Designing a nanobody against a Helicobacter RusA endodeoxyribonuclease

A helical surface that interleaves charged and hydrophobic side chains poses an awkward problem: a binder has to cover the greasy groups without leaving a charge buried and unpaired. The site here is such a surface, on a RusA family crossover junction endodeoxyribonuclease from Helicobacter, and the binder is a nanobody. All structures and binding effects come from computation, not measurement.

Target sequence: MHLDIEFKTEKIPSVNHTYSMGKNGVFKEKEVSCFQRELSVFANIQAQKQKARFFKGEQLEVALTFSVKNMRRDLDNMLKPVLDALQGIVFKNDCQIMRLTCIKKESKKAYELVYISVSEWNP

Starting nanobody: QVQLVESGGGLVQAGGSLRLSCVVSGSISDDYIMGWYRQAPGKQRELVAAIFRSGTLGYVDSVKGRFTISKDNAKKTVYLQMNSLKPEDTADYFCNLDDPDEGFTQVWGQGTQVTVSS

Backbone model:
């Protein structure tokens, strides 16, 4: 069983501008929070459309492809916003991820894109 | 502080229509993210429809083609037009708002009950 998501966005955010919990008056950047919430909602719609069950305890393989307009963007800084958006929607916790494959490539479009594939890990 | 009040629920025969309203009170930006959710007895709350900041609309498959989400910024109201209602649509319906300019706190309404009879 697997879930495939193609999410279009104006810009994929960078973790370097994210900050921790808001309890102490420190805010996440607006664009990081908006990206995460919209991706969470979109992933929820896609999971229902694809009849993908929530992965509550399974070991997972996750593949991410980032299509970006600026190739100077660091690949690893884009991971956390995406994985956080899927937690609680697609899978319970990112500790379930046994293999994570990430690709960055240049976008030829006016928008950026995150392709996400989540499946059970079969070693 | 932002508050949401749903209305428009009720009892309707299968095949009928209802229009739900969610009135937003308080100060909000025009680029808020909004969704309608529903909860049937004994089930968890599930997404029904959403309005993205771009204005793009999203629907779950079970309601696509039958339900329409929209908003009227002048009235600070978000709507869910529900057509061709089925008994499976019976639930409490809730609107949810996430205002990016208000510290990203999710706000929920109290809900409005929709009952669809056979």
């Amino acid at each position: 069983m697997h879930l495939d998501i193609e999410f279009k966005t104006e810009k994929i955010p960078s973790v370097n501008h994210t900050y921790s919990m808001g309890k102490n008056g420190v805010f996440k950047e607006k664009e990081v929070s908006c990206f995460q919430r919209e991706l969470s909602v979109f992933a929820n719609i896609q999971a229902q459309k694809q009849k993908a069950r929530f992965f509550k305890g399974e070991q997972l393989e996750v593949a991410l492809t980032f299509s970006v307009k600026n190739m100077r963007r660091d690949l690893d800084n884009m991971l956390k916003p995406v994985l956080d958006a899927l937690q609680g929607i697609v899978f319970k916790n990112d500790c379930q991820i046994m293999r994570l494959t990430c690709i960055k490539k240049e976008s030829k479009k006016a928008y950026e894109l995150v392709y996400i594939s989540v499946s059970e890990w079969n070693p | 502080q932002v508050q949401l009040v749903e209305s428009g629920g009720g009892l309707v025969q299968a095949g009928g229509s209802l229009r739900l309203s969610c009135v937003v009170s308080g100060s909000i930006s025009d680029d808020y993210i909004m969704g309608w959710y529903r909860q049937a007895p004994g089930k968890q709350r599930e997404l029904v429809a959403a309005i993205f900041r771009s204005g793009t609309l999203g629907y779950v498959d079970s309601v696509k083609g039958r339900f329409t989400i929209s908003k009227d910024n002048a009235k600070k109201t978000v709507y869910l037009q529900m057509n061709s209602l089925k008994p499976e649509d019976t639930a409490d319906y809730f609107c949810n708002l996430d205002d990016p300019d208000e510290g990203f706190t999710q706000v929920w309404g109290q809900g409005t009950q929709v009952t669809v009879s056979s």

Numbering runs sequentially along each chain, not by an antibody scheme. At the start, the binder's CDR1 and CDR3 lie near the target's K30 to E38, CDR2 covers the stretch from E31 to F42, and framework residues reach along to K49. Every substitution is in the binder, and each step is built on and compared with the best design so far.

With R53→A/D98→W, predicted affinity is severely compromised. In CDR2, R53 forms salt bridges with the target's E31 and E38, while D98 in CDR3 pairs with the target's R37. The variant gives up all these charge pairs and has no reliable modelled pose, though the damage cannot be divided between the substitutions.

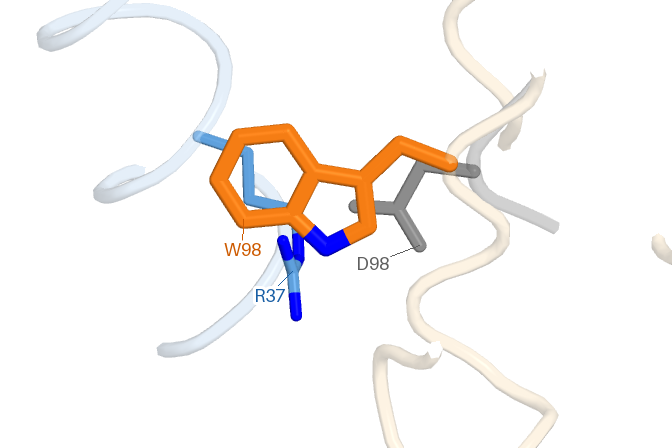
D98→W laid onto the earlier pose near the target's R37, with the old side chain gray, the new one orange and target residues blue. These views use one predicted model apiece and draw its polar contacts as dashes; only those that persist from model to model count as bonds in the text.

For A50→N/G103→R, the prediction is a large loss of affinity. A50 in CDR2 only grazes the target's V41, and G103 in CDR3 grazes its F27. No convincing complex emerges, perhaps because larger polar side chains fit badly beside these hydrophobic groups.

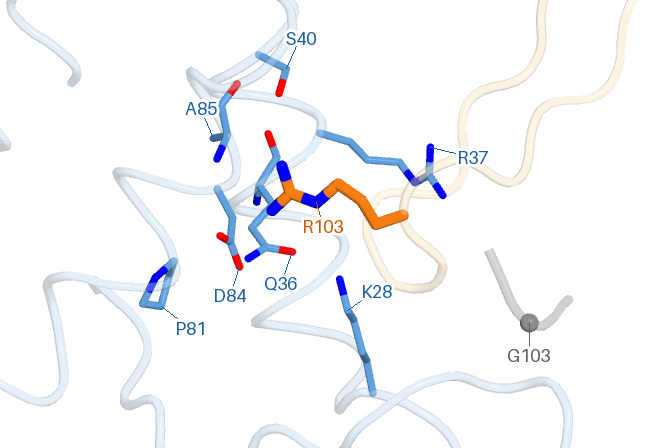
G103→R laid onto the earlier pose, with the target's K28, Q36, R37, S40, P81, D84 and A85.

F52→R shifts predicted binding sharply for the worse. The CDR2 phenylalanine rests against the target's E38, V41 and F42. Arginine could in principle pair with that glutamate, but no dependable pose results, which suggests that a charge cannot replace the nonpolar ring.

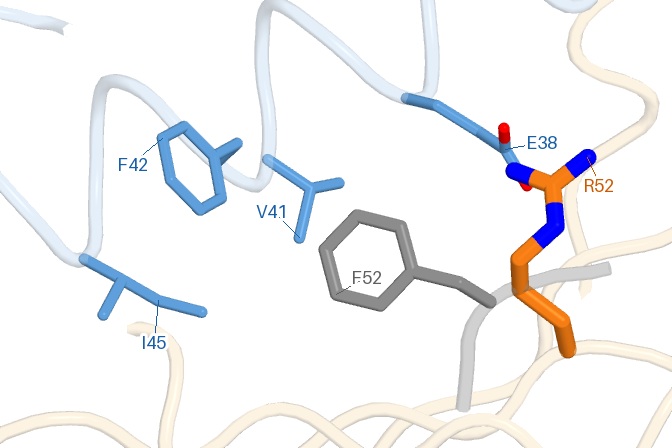
F52→R laid onto the earlier pose, with the target's E38, V41, F42 and I45.

Carrying I33→P/F104→I, the binder is expected to hold the target about as well as before. In CDR1, proline meets the target's C34 and E38 where isoleucine met R37 and E38. In CDR3, I104 merely brushes the target's K30, whereas phenylalanine covered K30, S33 and C34. Salt bridges from binder D31 to K30 and binder R53 to E38 also go, so the contacts do not explain the tie. The starting design stays.

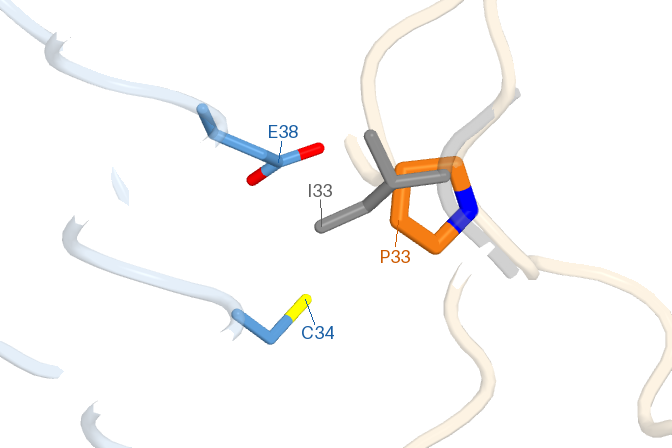
I33→P beside the target's C34 and E38, with the old binder laid onto the new pose.

With D98→Y, predicted affinity improves. The salt bridge to the target's R37 gives way to a ring that lies against R37 and S33 and hydrogen bonds to the serine. Binder Q106 also gains a hydrogen bond to R37. Tyrosine probably suits the spot because it covers the arginine while its neighbours supply polar partners. This becomes the best design so far.

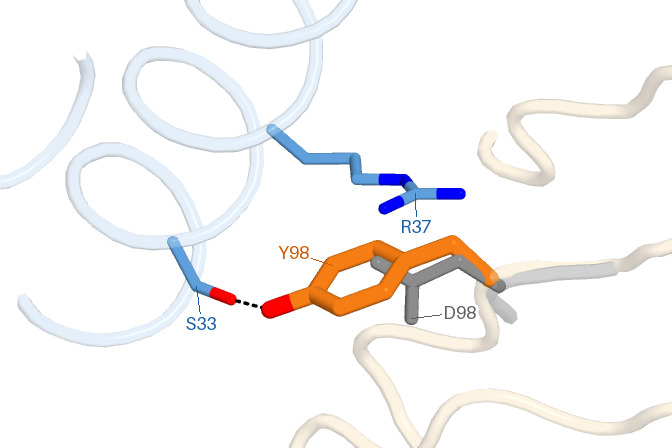
D98→Y with the target's S33 and R37.

For F52→W, the computed outcome is a steep drop in affinity. Tryptophan keeps the aromatic character that faces the target's E38, V41 and F42, yet the binder finds no settled position. The larger ring may simply not fit.

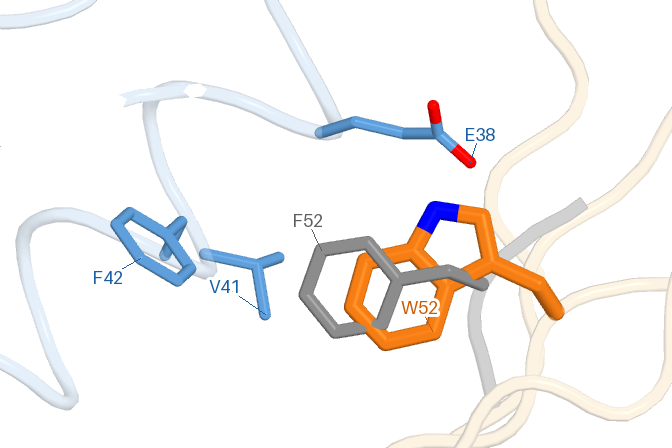
F52→W laid onto the earlier pose, with the target's E38, V41 and F42.

I33→L leaves predicted binding about where it was. Leucine keeps contact with the target's R37 and E38 but loses C34, which isoleucine now reaches. The similarly sized side chain seems an adequate stand-in, but isoleucine is retained.

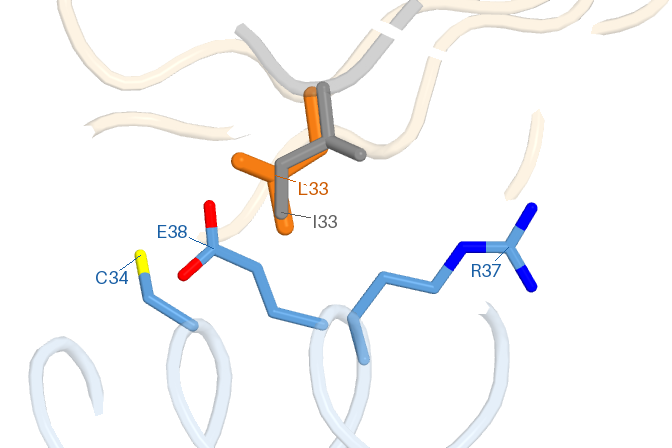
I33→L with the target's C34, R37 and E38.

Carrying G58→E/Q106→D, the binder forms a stronger modelled interaction. Glycine in CDR2 hardly reaches the target's I45, while glutamate lies across F42 and I45, presumably using its methylene groups. In CDR3, D106 turns the hydrogen bond with the target's R37 into a salt bridge, although binder Y37 loses its own bond to that arginine. Either substitution could be responsible, and both are carried forward.

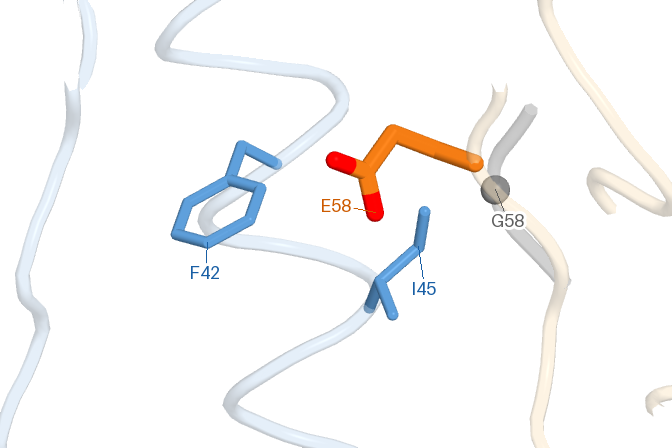
G58→E with the target's F42 and I45.

With P100→A/D101→M, affinity is predicted to improve. At CDR3 position 100, alanine keeps contact with the target's K30 but gives up C34. Methionine trades the aspartate's salt bridge to K30 for contact with F27 and K30, plus a backbone hydrogen bond to the lysine. Binder D31 also loses its bridge to K30, so nonpolar cover may be worth more here than exposed ion pairs. Both substitutions join the best design so far.

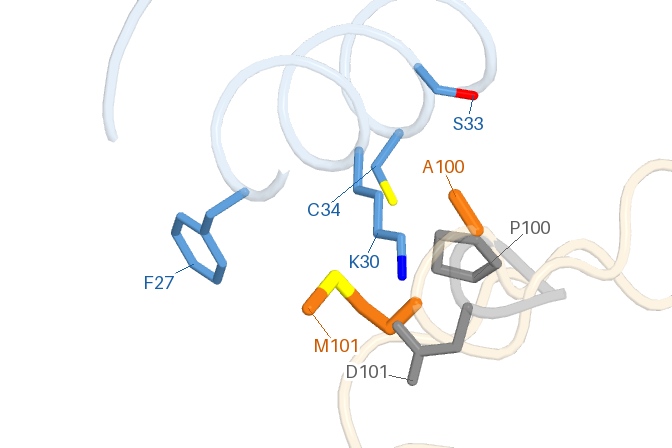
P100→A/D101→M with the target's F27, K30, S33 and C34.

For E58→D/M101→D, the prediction is a loss of affinity. The shorter D58 gains a salt bridge to the target's K49 and keeps I45, but leaves F42. D101 abandons the target's F27 and scarcely meets K30. The new ion pair apparently does not repay the lost hydrophobic contact, and the pair is dropped.

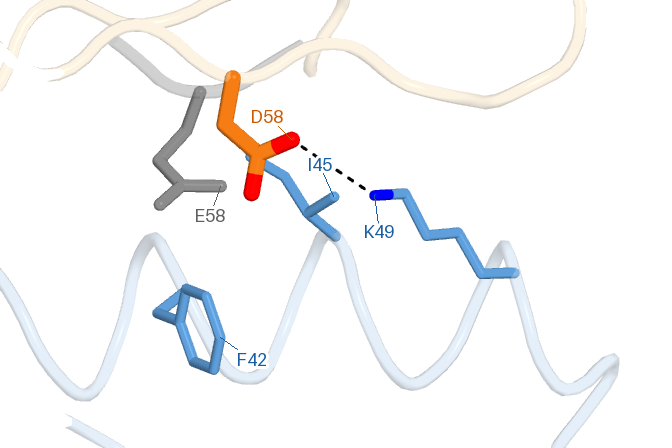
E58→D with the target's F42, I45 and K49.

L57→T leaves computed binding essentially unchanged. Neither side chain at this CDR2 position makes lasting contact with the target, which probably explains the indifference. Leucine stays.

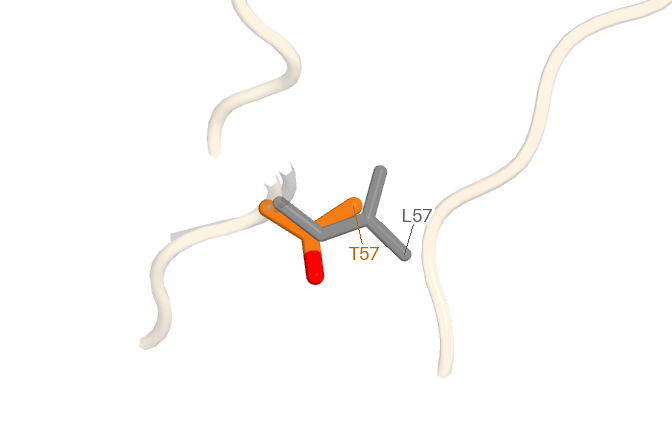
L57→T, with no target residue close enough to be drawn.

Carrying I33→R/N96→D, the binder is expected to interact far more weakly. I33 sits against the target's C34, R37 and E38, and N96 in CDR3 hydrogen bonds to R37. The new charges look complementary to E38 and R37, but no credible pose is found. Crowding, or repulsion between the new arginine and the target's R37, could be involved.

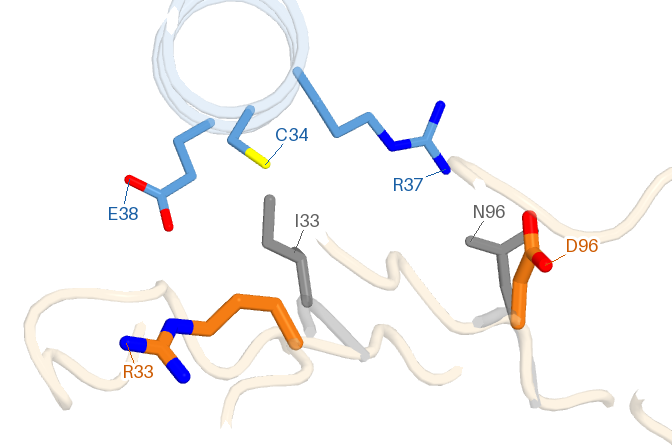
I33→R/N96→D laid onto the earlier pose, with the target's C34, R37 and E38.

With F52→Y, predicted affinity is badly compromised. Tyrosine still lies against the target's E38 and V41 and hydrogen bonds to the backbone of E38 and F42, but the nonpolar contact with F42 is lost. Since only a hydroxyl has been added, this spot appears both snug and unwelcoming to polar groups.

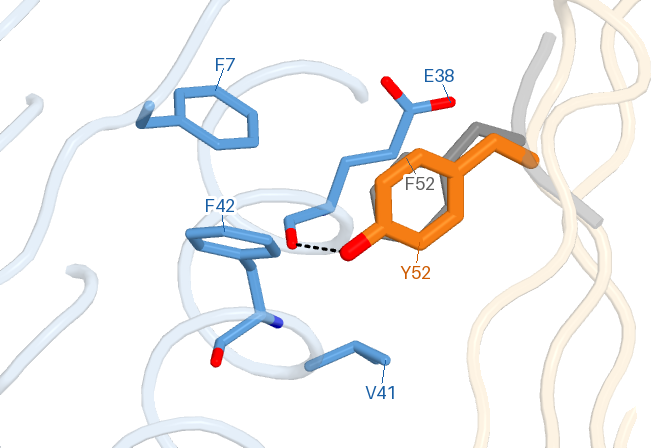
F52→Y with the target's F7, E38, V41 and F42.

For F52→Q/M101→D, the modelled result is a large loss of affinity. Glutamine touches the target's E38 and hydrogen bonds to its backbone, but leaves V41 and F42. D101 recovers the salt bridge to the target's K30 at the expense of F27. Both replace hydrophobic contact with polar bonds, and the cost cannot be assigned to either alone.

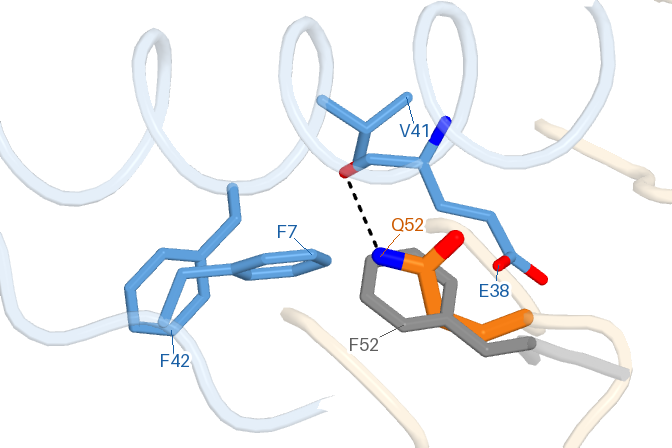
F52→Q with the target's F7, E38, V41 and F42.

A50→I/Y59→F shifts predicted binding unfavorably. I50 makes fuller contact with the target's V41, and F59 in CDR2 remains marginal, skimming I45 and K49. Binder E58 gains a salt bridge to K49, while M101 loses its backbone hydrogen bond to the target's K30. The extra bulk might nudge the binder, but the contacts offer no clear explanation.

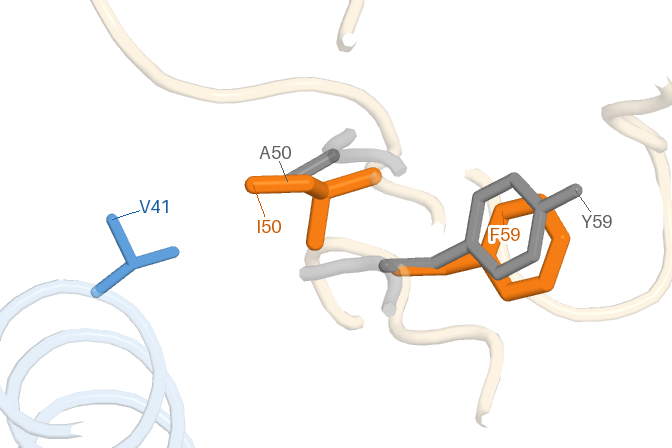
A50→I/Y59→F with the target's V41.

Carrying D31→A/Y98→T, the binder forms a much weaker computed interaction. D31 in CDR1 only skirts the target's C34 by now, and alanine makes no stable contact. Threonine keeps contact with the target's R37 but loses the hydrogen bond to S33. The pose moves, drawing binder I33 off C34 and R37 and binder L47 off V41. Losing tyrosine is the likelier cause, though it is not tested alone.

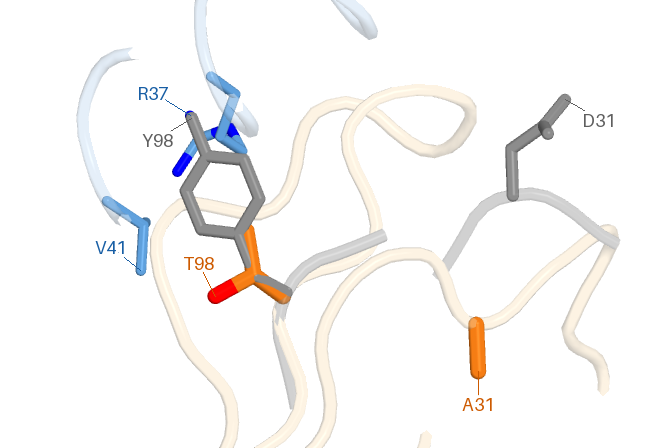
Y98→T/D31→A with the target's R37 and V41, the old binder laid onto the new pose.

With I28→V/I33→V, predicted affinity falls heavily. Position 28 in CDR1 stays clear of the target. V33 keeps the target's R37 and E38 but loses C34, and binder Y98 loses its hydrogen bond to S33. Leucine gave up C34 without penalty, so that loss is an insufficient explanation; the shorter side chains may instead support the loops less well.

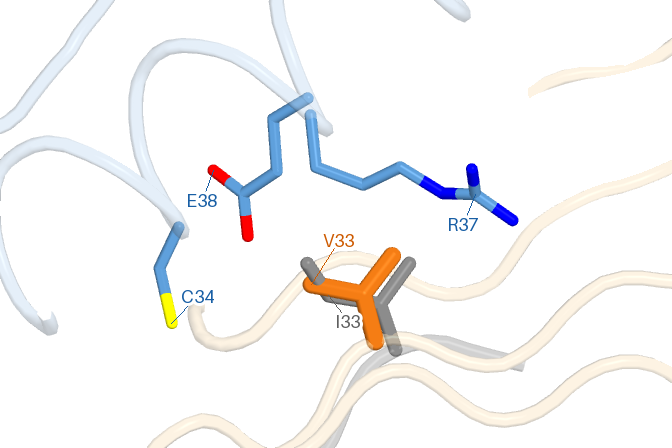
I33→V with the target's C34, R37 and E38.

The best design overall carries G58→E/D98→Y/P100→A/D101→M/Q106→D. It is predicted to bind far better than the start, with a confidently modelled interface.

Final nanobody: QVQLVESGGGLVQAGGSLRLSCVVSGSISDDYIMGWYRQAPGKQRELVAAIFRSGTLEYVDSVKGRFTISKDNAKKTVYLQMNSLKPEDTADYFCNLYDAMEGFTDVWGQGTQVTVSS

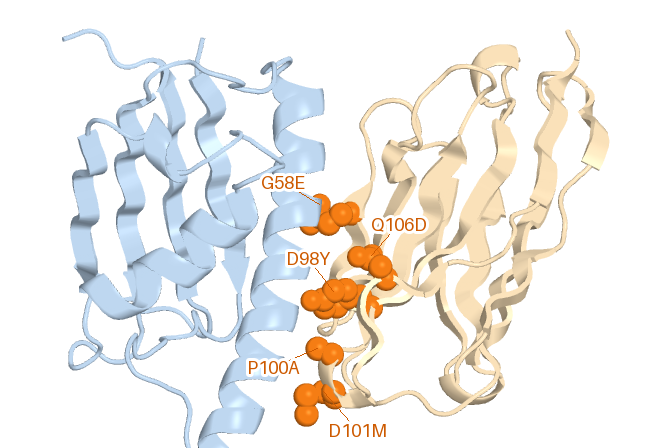
The whole final complex, with the target pale blue, the binder pale orange and side chains that differ from the start as orange spheres.

Against this target, the predictions favor phenylalanine at binder position 52, over the target's E38, V41 and F42, with R53 beside it pairing with E31 and E38. Position 33 suits isoleucine or leucine. The target's R37 is best served by the ring of binder Y98, which also hydrogen bonds to S33, and in the final model it has binder Y37, N96 and D106 as polar partners. Toward the edges, the favored designs have side chains long enough to reach hydrophobic surface: E58 over the target's F42 and I45, and M101, next to a small A100, over its F27 and K30.

The predictions argue against a larger or more polar residue at 52 and, less certainly because the substitutions came in pairs, against enlarging A50, putting arginine or valine at 33, or stripping R53 or Y98. They also discourage giving up hydrophobic contact for a salt bridge to the target's K30 or K49.